A binder to this site on the Shewanella pyrimidine/purine nucleoside phosphorylase faced a mixed chemical problem. The surface consisted mostly of β-strands, with aromatic rings lying among acidic and basic side chains. Covering such rings is generally favorable, but any charge buried along with them needs a partner to replace the water it loses.

The target sequence was: MELIEQVAVAKKANIYFEGKVASRSVFFSDGSKQTLGVVLPGEYEFSTSQGEIMHVTSGSFEVLLPNSSTWQAFSEGSQFELAANVSFKIRNNAIAEYCCRYL

The starting binder was a nanobody: QVQLQESGGGLVQPGSSLRLSCAASGFTFDNFAMHWVRQAPGKGPEWVSSISSDGTIINYATSVKGRFSISRDNPSKTLYLQMNSLRPEDSAVYYCARGFHGYYEETPRLLKYRGQGTQVTVSS

Backbone model:
């Protein structure tokens, strides 16, 4: 079981779309943040306020990256990067999970 | 500065239809997903529907799916909610809102970037 250690954990989750997407924020002592998300099957669009690295921790997503016309598959153990202030789309046909690191 | 102005509410009988509009200004409308949120007296905010920036991804709350239809017109910077088969439990102030933002991304956070709302009352 992979662990994040030595973090403060927000007691309230971030809830989207009636819980179809839910994430937990964790804060490191250096002030950095990560969020751990669970995503039910569906399609979603999100936007970024800062750069992000999305690590797929369970299942898989198809992702339509900014300025791309094709969906790309990302499975458990893979990652993709997003610049600040962009929109991107994700979709999944089974429950999937991610860990997002903010830059 | 972000400005959102909802309109189209009213007092109607059960089974009626209403179309809500939301005029947006002060930001690049085409770059943001938009949302409808409602709040009944004495209750917390309830997410109703969302539409992606280009209109291709749409999500509905289970209580309104099949009855409500969200849409947007990016050239006119306008968001819409077509509400059919209205029920008394749909009575609320309806707000349009821009994006999910910050930690505590629950419905109260959506209201940070929202208008004054438009009242929908469905009464027998």
């Amino acid at each position: 079981m992979e662990l994040i250690e030595q973090v403060a954990v927000a007691k309230k989750a971030n809830i989207y779309f009636e819980g179809k997407v839910a994430s937990r924020s964790v804060f490191f002592s250096d002030g950095s943040k990560q969020t751990l998300g669970v995503v039910l099957p569906g399609e979603y669009e999100f936007s970024t306020s800062q750069g992000e690295i999305m690590h797929v921790t369970s299942g898989s997503f198809e992702v339509l990256l900014p300025n791309s016309s094709t969906w790309q598959a990302f499975s458990e153990g893979s990652q993709f990067e997003l610049a600040a202030n962009v929109s991107f789309k994700i979709r999944n046909n089974a429950i999937a999970e991610y860990c997002c690191r903010y830059l | 500065q972000v400005q959102l102005q909802e309109s189209g509410g009213g007092l109607v009988q059960p089974g009626s239809s209403l179309r809500l509009s939301c005029a947006a200004s002060g930001f690049t409308f085409d770059n943001f997903a938009m949302h409808w949120v409602r709040q009944a007296p004495g209750k917390g905010p309830e997410w109703v529907s969302s539409i992606s920036s280009d209109g291709t991804i749409i999500n509905y709350a289970t209580s309104v799916k099949g009855r409500f239809s969200i849409s947007r017109d990016n050239p006119s910077k306008t968001l819409y909610l077509q509400m059919n088969s209205l029920r008394p439990e749909d009575s609320a102030v309806y707000y349009c809102a821009r994006g999910f933002h910050g930690y505590y991304e629950e419905t109260p956070r959506l209201l940070k970037y929202r208008g004054q709302g438009t009242q929908v009352t469905v009464s027998s």

Residues were numbered sequentially along each chain, without an antibody numbering scheme. All structures and effects on binding were computed rather than measured. Each variant was made from, and compared with, the best design so far, called the template.

## Variant 1: Thr56Trp and Phe100Trp

Introduced into the binder, Thr56Trp and Phe100Trp gave a predicted affinity that was severely compromised. In the template, Phe100 in CDR3 rested against target Tyr16 and Phe17, while Thr56 in CDR2 only grazed target Lys89. The variant could not be placed reliably on the target. Either bulky indole may have been hard to accommodate, and neither was kept.

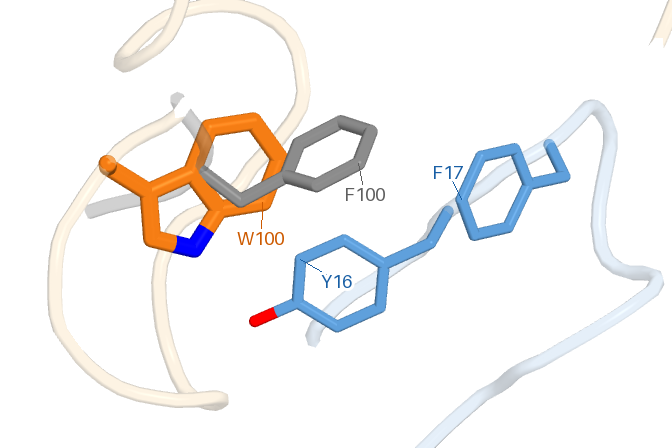
Phe100Trp is shown near target Tyr16 and Phe17, with the old side chain in gray, the new one in orange and target residues in blue. Only one of the repeated predictions is pictured each time, with dashes for its possible hydrogen bonds; only those that persist from model to model count as bonds in the text.

## Variant 2: Asp54Ser and Arg109Tyr

Versus the template, the variant with Asp54Ser and Arg109Tyr was predicted to be much the weaker binder. Asp54 in CDR2 had formed a salt bridge with target Lys89, despite lying near the like charge of target Glu45. Arg109 in CDR3 had no consistent partner. No dependable complex emerged, but losing the bridge may have cost more than relieving the repulsion gained.

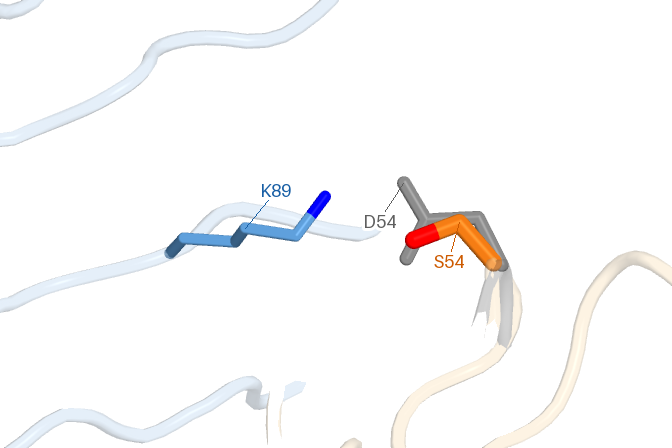
Asp54Ser is overlaid on the template's pose beside target Lys89.

## Variant 3: Ser53Asp and Glu105Asp

The variant with Ser53Asp and Glu105Asp looked, as modelled, like a far worse binder than the template. Ser53 in CDR2 had hydrogen-bonded to target Glu45 through both backbone and side chain, whereas Glu105 in CDR3 merely brushed target Asn14 and Tyr16. The new contacts were uncertain, although an aspartate facing that glutamate would plausibly turn a hydrogen bond into repulsion.

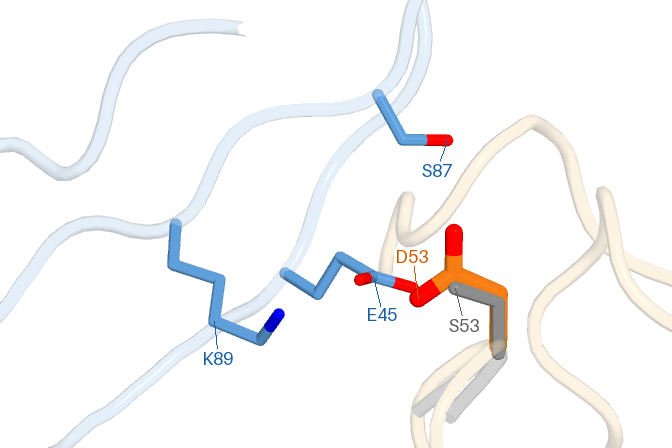
Ser53Asp is overlaid on the template's pose near target Glu45, Ser87 and Lys89.

## Variant 4: Ser53Asp and Leu110Val

Ser53Asp with Leu110Val rendered the binder far less potent in its predicted binding, and left its position unresolved. Leu110 in CDR3 had made no lasting contact with the target. A second large loss involving Ser53Asp strengthened the suspicion that an acid was unwelcome beside target Glu45, though an effect of the valine on loop shape remained possible.

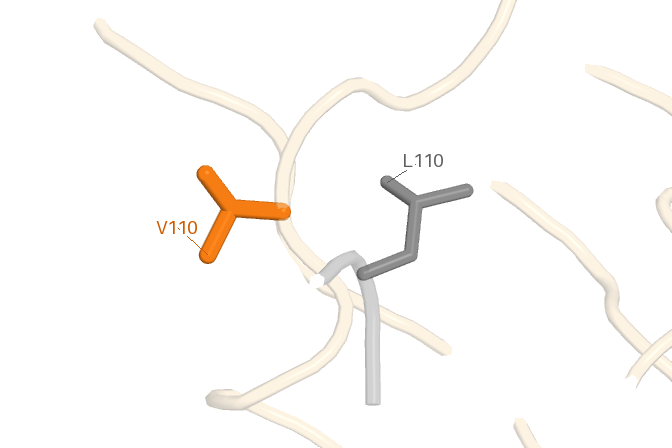
Leu110Val is overlaid on the template's pose, with no target residue near enough to draw.

## Variant 5: Ser52Tyr and Asn59Arg

Introduced into CDR2, Ser52Tyr and Asn59Arg gave a sharply reduced computed affinity. Ser52 had sat against target Glu45, and Asn59 had touched target Phe17 while hydrogen-bonding to the backbone of target Glu43. Both replacements were much larger and may have crowded this close approach to the strand, but there was no trustworthy structure to confirm it.

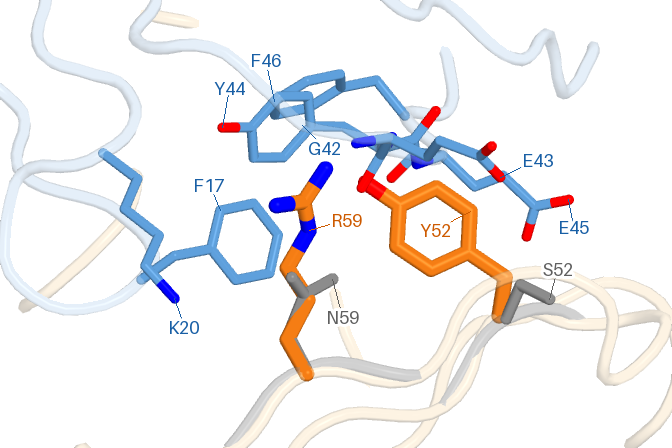
Ser52Tyr and Asn59Arg are overlaid on the template's pose near target Phe17, Glu43, Tyr44 and Glu45.

## Variant 6: Ser50Met and Phe100Arg

Against the template, the variant with Ser50Met and Phe100Arg was expected to bind far more weakly. Ser50 in CDR2 had lightly touched target Phe17, one of the two rings contacted by the binder's Phe100. The variant found no convincing placement. Burying a charge at this aromatic patch, or adding methionine's bulk beside it, could have been responsible.

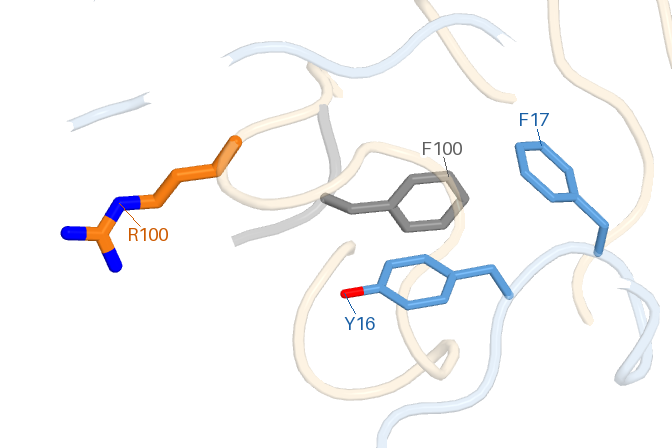
Phe100Arg is overlaid on the template's pose beside target Tyr16 and Phe17.

## Variant 7: Ser53Asp and Phe100Tyr

The variant with Ser53Asp and Phe100Tyr looked like a much poorer binder in the prediction, with no settled binding geometry. Tyrosine preserved the ring that had met target Tyr16 and Phe17, adding only a hydroxyl. Because it came with the suspect aspartate beside target Glu45, the result said little about tyrosine itself.

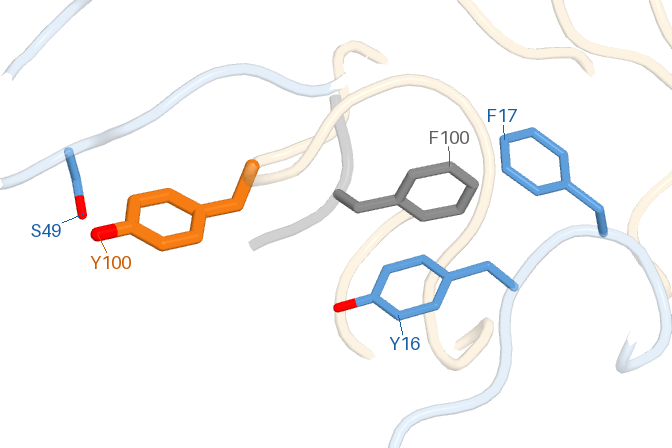
Phe100Tyr is overlaid on the template's pose near target Tyr16, Phe17 and Ser49.

## Variant 8: Ser52Asn and Tyr103Ala

Ser52Asn and Tyr103Ala were predicted to render the binder much less potent at binding the target. Tyr103 in CDR3 had lacked a steady partner there, while Ser52 had lain against target Glu45. Without a reliable complex, two readings stayed open: even asparagine was too large at binder position 52, or the lost ring had supported CDR3.

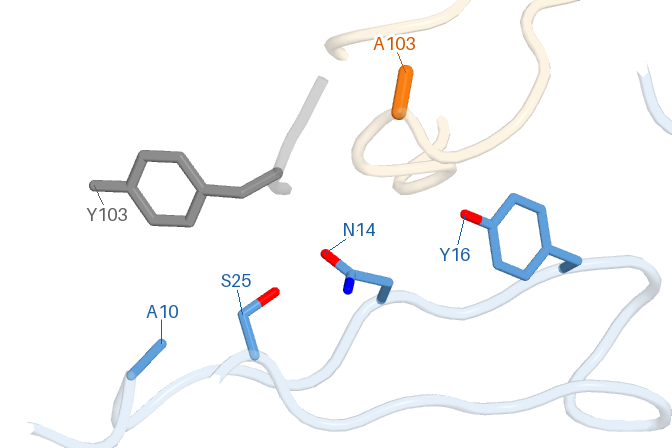
Tyr103Ala is overlaid on the template's pose near target Ala10, Asn14, Tyr16 and Ser25.

## Variant 9: Ser50Arg and Ser52Lys

Placed together in CDR2, Ser50Arg and Ser52Lys gave a greatly diminished modelled affinity and no credible docking arrangement. The serines had lain by target Phe17 and Glu45, respectively. Positive charges might seem suited to target Glu43 and Glu45, but a salt bridge also needs room, which these long side chains probably lacked.

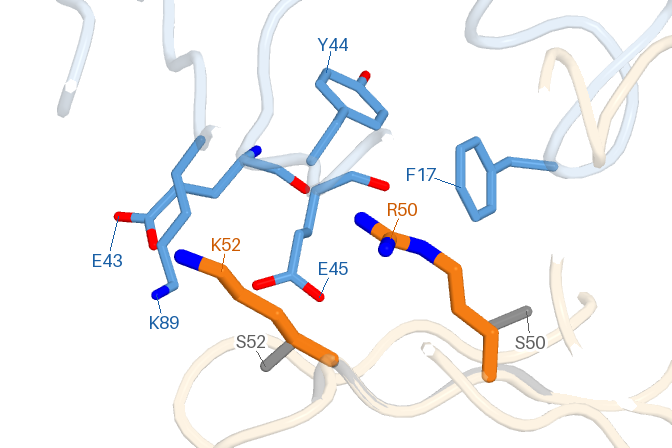
Ser50Arg and Ser52Lys are overlaid on the template's pose near target Phe17, Glu43, Tyr44, Glu45 and Lys89.

## Variant 10: Ile57Pro and Glu105Phe

Compared with the template, the variant with Ile57Pro and Glu105Phe was computed to be the weaker binder by a wide margin. Ile57 in CDR2 had nestled against target Glu43, Tyr44 and Lys89, while Glu105 only skimmed target Asn14 and Tyr16. The new interface was undefined. Proline could have reduced packing and distorted the backbone, although the phenylalanine could not be cleared.

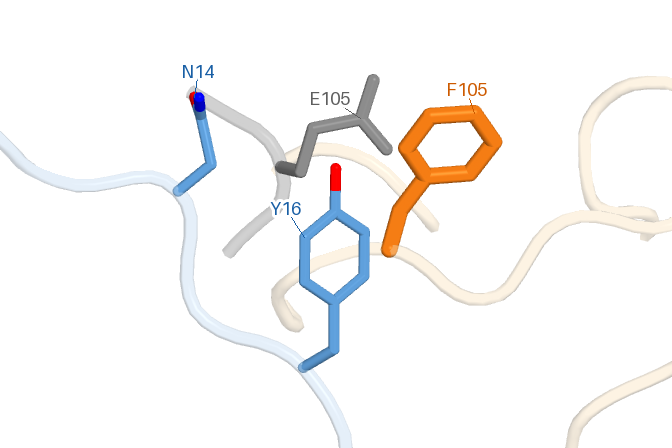
Glu105Phe is overlaid on the template's pose beside target Asn14 and Tyr16.

## Variant 11: Asp54Glu and Tyr104Glu

The variant with Asp54Glu and Tyr104Glu looked far worse than the template in predicted binding, and its placement was unclear. Tyr104 in CDR3 had held no regular target contact. Glutamate at binder position 54 kept the charge but added a methylene, perhaps spoiling the bridge to target Lys89 or approaching target Glu45 too closely. The starting design remained the template.

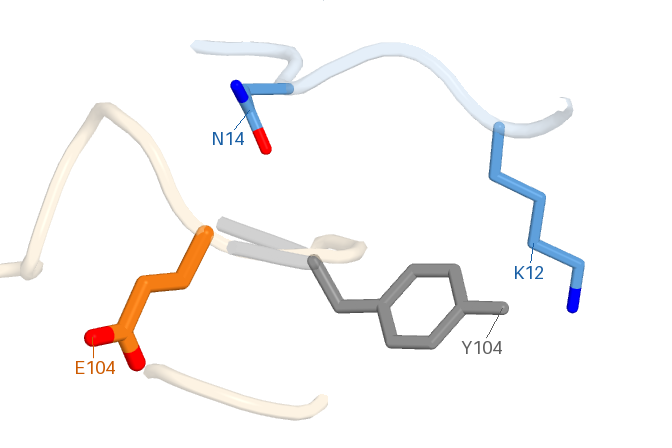
Tyr104Glu is overlaid on the template's pose near target Lys12 and Asn14.

## Variant 12: Tyr104Glu and Arg109Tyr

Tyr104Glu and Arg109Tyr rendered the binder more potent in its predicted binding. Neither original residue had steadily engaged the target. Now Tyr109 lay against target Tyr16, and Glu104 just reached target Asn14. The binder also shifted, so that its Phe100 met target Thr48, and its His101 gained a backbone-to-backbone hydrogen bond with target Ser47 and a hydrogen bond to target Glu52.

The aromatic contact and reseated CDR3 plausibly explained the gain, though neither edit was isolated. Each had earlier fared badly alongside an edit of Asp54, which pointed toward that aspartate as important. This variant became the template.

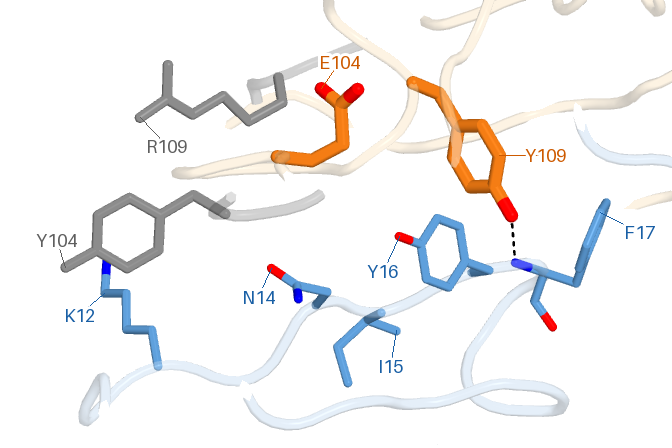
Tyr104Glu and Arg109Tyr are shown near target Lys12, Asn14, Tyr16 and Phe17.

## Variant 13: Ile57His and His101Phe

Introduced into the new template, Ile57His and His101Phe gave a severely compromised predicted affinity. His101 had fitted among target Phe46, Glu52, Met54, Tyr98 and Cys100, hydrogen-bonding to target Glu52, Tyr98 and Tyr102. Phenylalanine offered a ring without the nitrogens needed for those bonds. The variant could not be positioned with confidence, and replacing Ile57 beside target Tyr44 and Lys89 may also have hurt. Both edits were dropped.

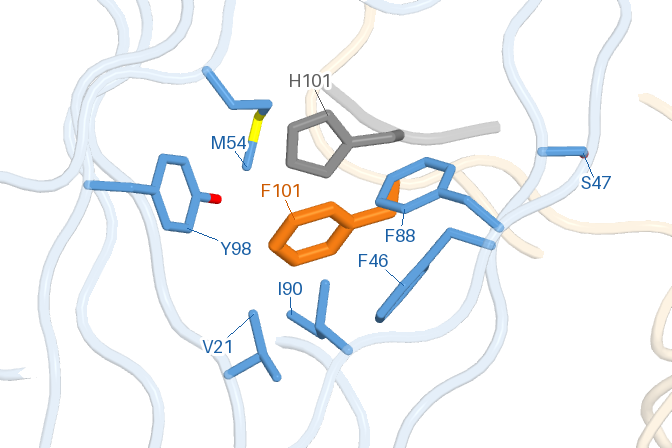
His101Phe is shown near target Phe46, Ser47, Met54 and Tyr98.

## Variant 14: Thr56Asp and His101Arg

Versus the template, the variant with Thr56Asp and His101Arg was predicted to be about as good a binder. Asp56, like the threonine, hardly reached target Lys89. Arg101 left the histidine's pocket and lay along target Thr48, Ser49 and Asn85. As the binder moved, its Phe32 lost contact with target Ser47, and its Ala33 lost packing and a backbone hydrogen bond with target Glu45. The arginine's new contacts may have offset these losses. The template was unchanged.

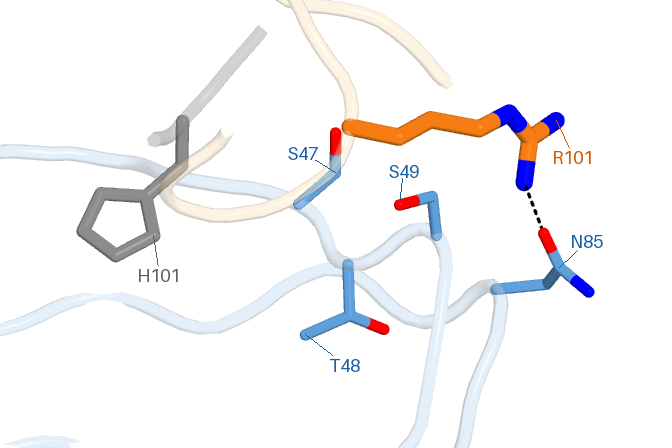
His101Arg is shown near target Ser47, Thr48, Ser49 and Asn85, with the template laid onto the new pose.

## Variant 15: Tyr103Leu and Glu105Asp

The variant with Tyr103Leu and Glu105Asp looked, as modelled, like a better binder than the template. Tyr103 had rested on target Phe27, whereas Leu103 only grazed target Tyr16 and Lys33. Neither acid at binder position 105 made a persistent target contact, so the contacts did not explain the gain. Both edits were carried forward. The acceptance of Glu105Asp, albeit on a different template, cast further suspicion on Ser53Asp in variant 3.

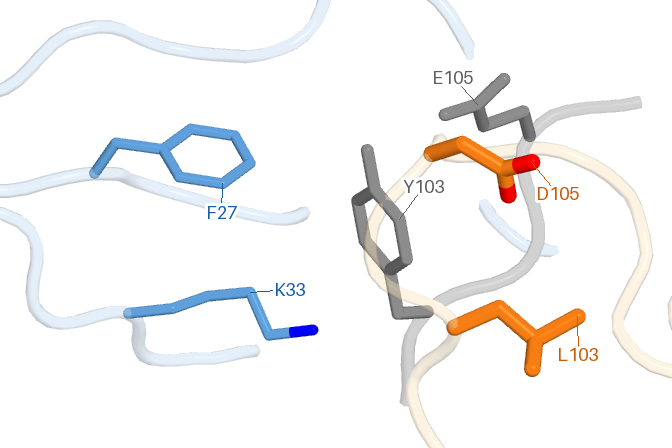
Tyr103Leu and Glu105Asp are shown with target Phe27 and Lys33.

## Variant 16: His101Glu and Tyr109Phe

His101Glu and Tyr109Phe rendered the binder less potent in its computed binding. Phe109 kept the contact with target Tyr16, but Glu101 gave up the histidine's packing and hydrogen bonds and merely brushed target Ser47. In the shifted complex, the binder's Leu103 met target Phe46 and its Glu104 met target Tyr102, while its Gly102 lost backbone hydrogen bonds to target Tyr16 and Lys33. A carboxylate was probably ill suited to a largely hydrophobic pocket containing target Glu52. Neither edit was kept.

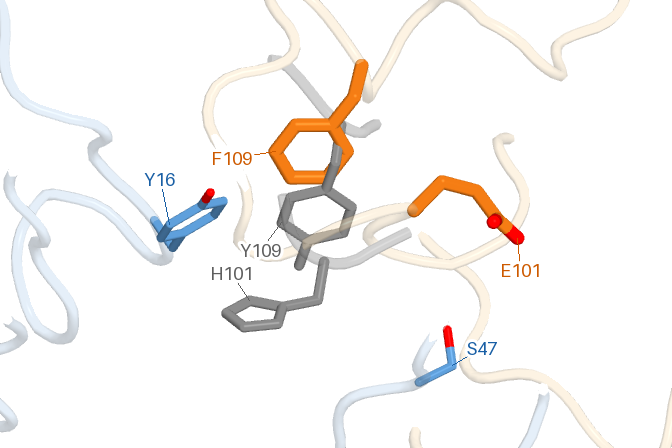
His101Glu and Tyr109Phe are shown near target Tyr16 and Ser47, with the template laid onto the new pose.

## What the target asked of a binder

The best design overall was variant 15, predicted to bind better than the start through an interface modelled with moderate confidence. It carried Tyr103Leu, Tyr104Glu, Glu105Asp and Arg109Tyr, all in CDR3.

Its sequence was: QVQLQESGGGLVQPGSSLRLSCAASGFTFDNFAMHWVRQAPGKGPEWVSSISSDGTIINYATSVKGRFSISRDNPSKTLYLQMNSLRPEDSAVYYCARGFHGLEDETPYLLKYRGQGTQVTVSS

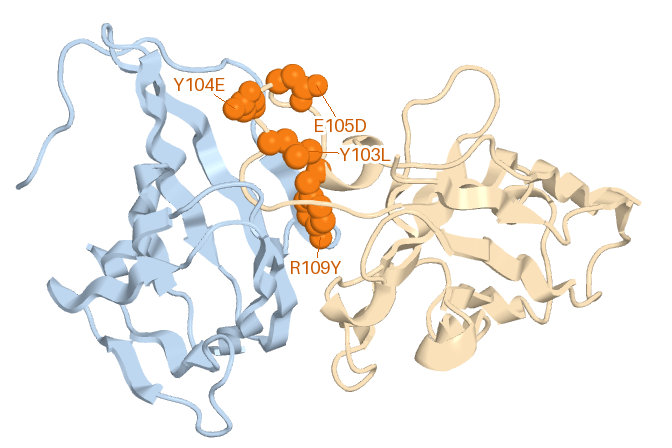
The final complex shows the target in pale blue and the binder in pale orange, with side chains changed from the start as orange spheres.

In CDR2, the predictions favored keeping small, neutral serines at positions 52 and 53 against target Glu45, Asp54 paired with target Lys89, and hydrophobic Ile57 against target Tyr44. Around these, the binder's Trp47, Asn59 and Thr62 covered target Phe17 and Glu18, and CDR1 touched target Ser47 and Ser87.

In CDR3, they favored an aromatic ring at position 109 against target Tyr16, with Phe100 along target Ser47 to Ser49 and the Gly102 backbone bonded to target Tyr16 and Lys33. His101 supplied both packing and hydrogen bonds near target Glu52 and Tyr98, although a variant with arginine there did about as well through different contacts.

Since edits came in pairs, the cautions remained inferences. The predictions disfavored designs with acids at binder positions 53 or 101, phenylalanine at 101, larger side chains at 50 or 52, or replacements for Asp54, Ile57 or Phe100.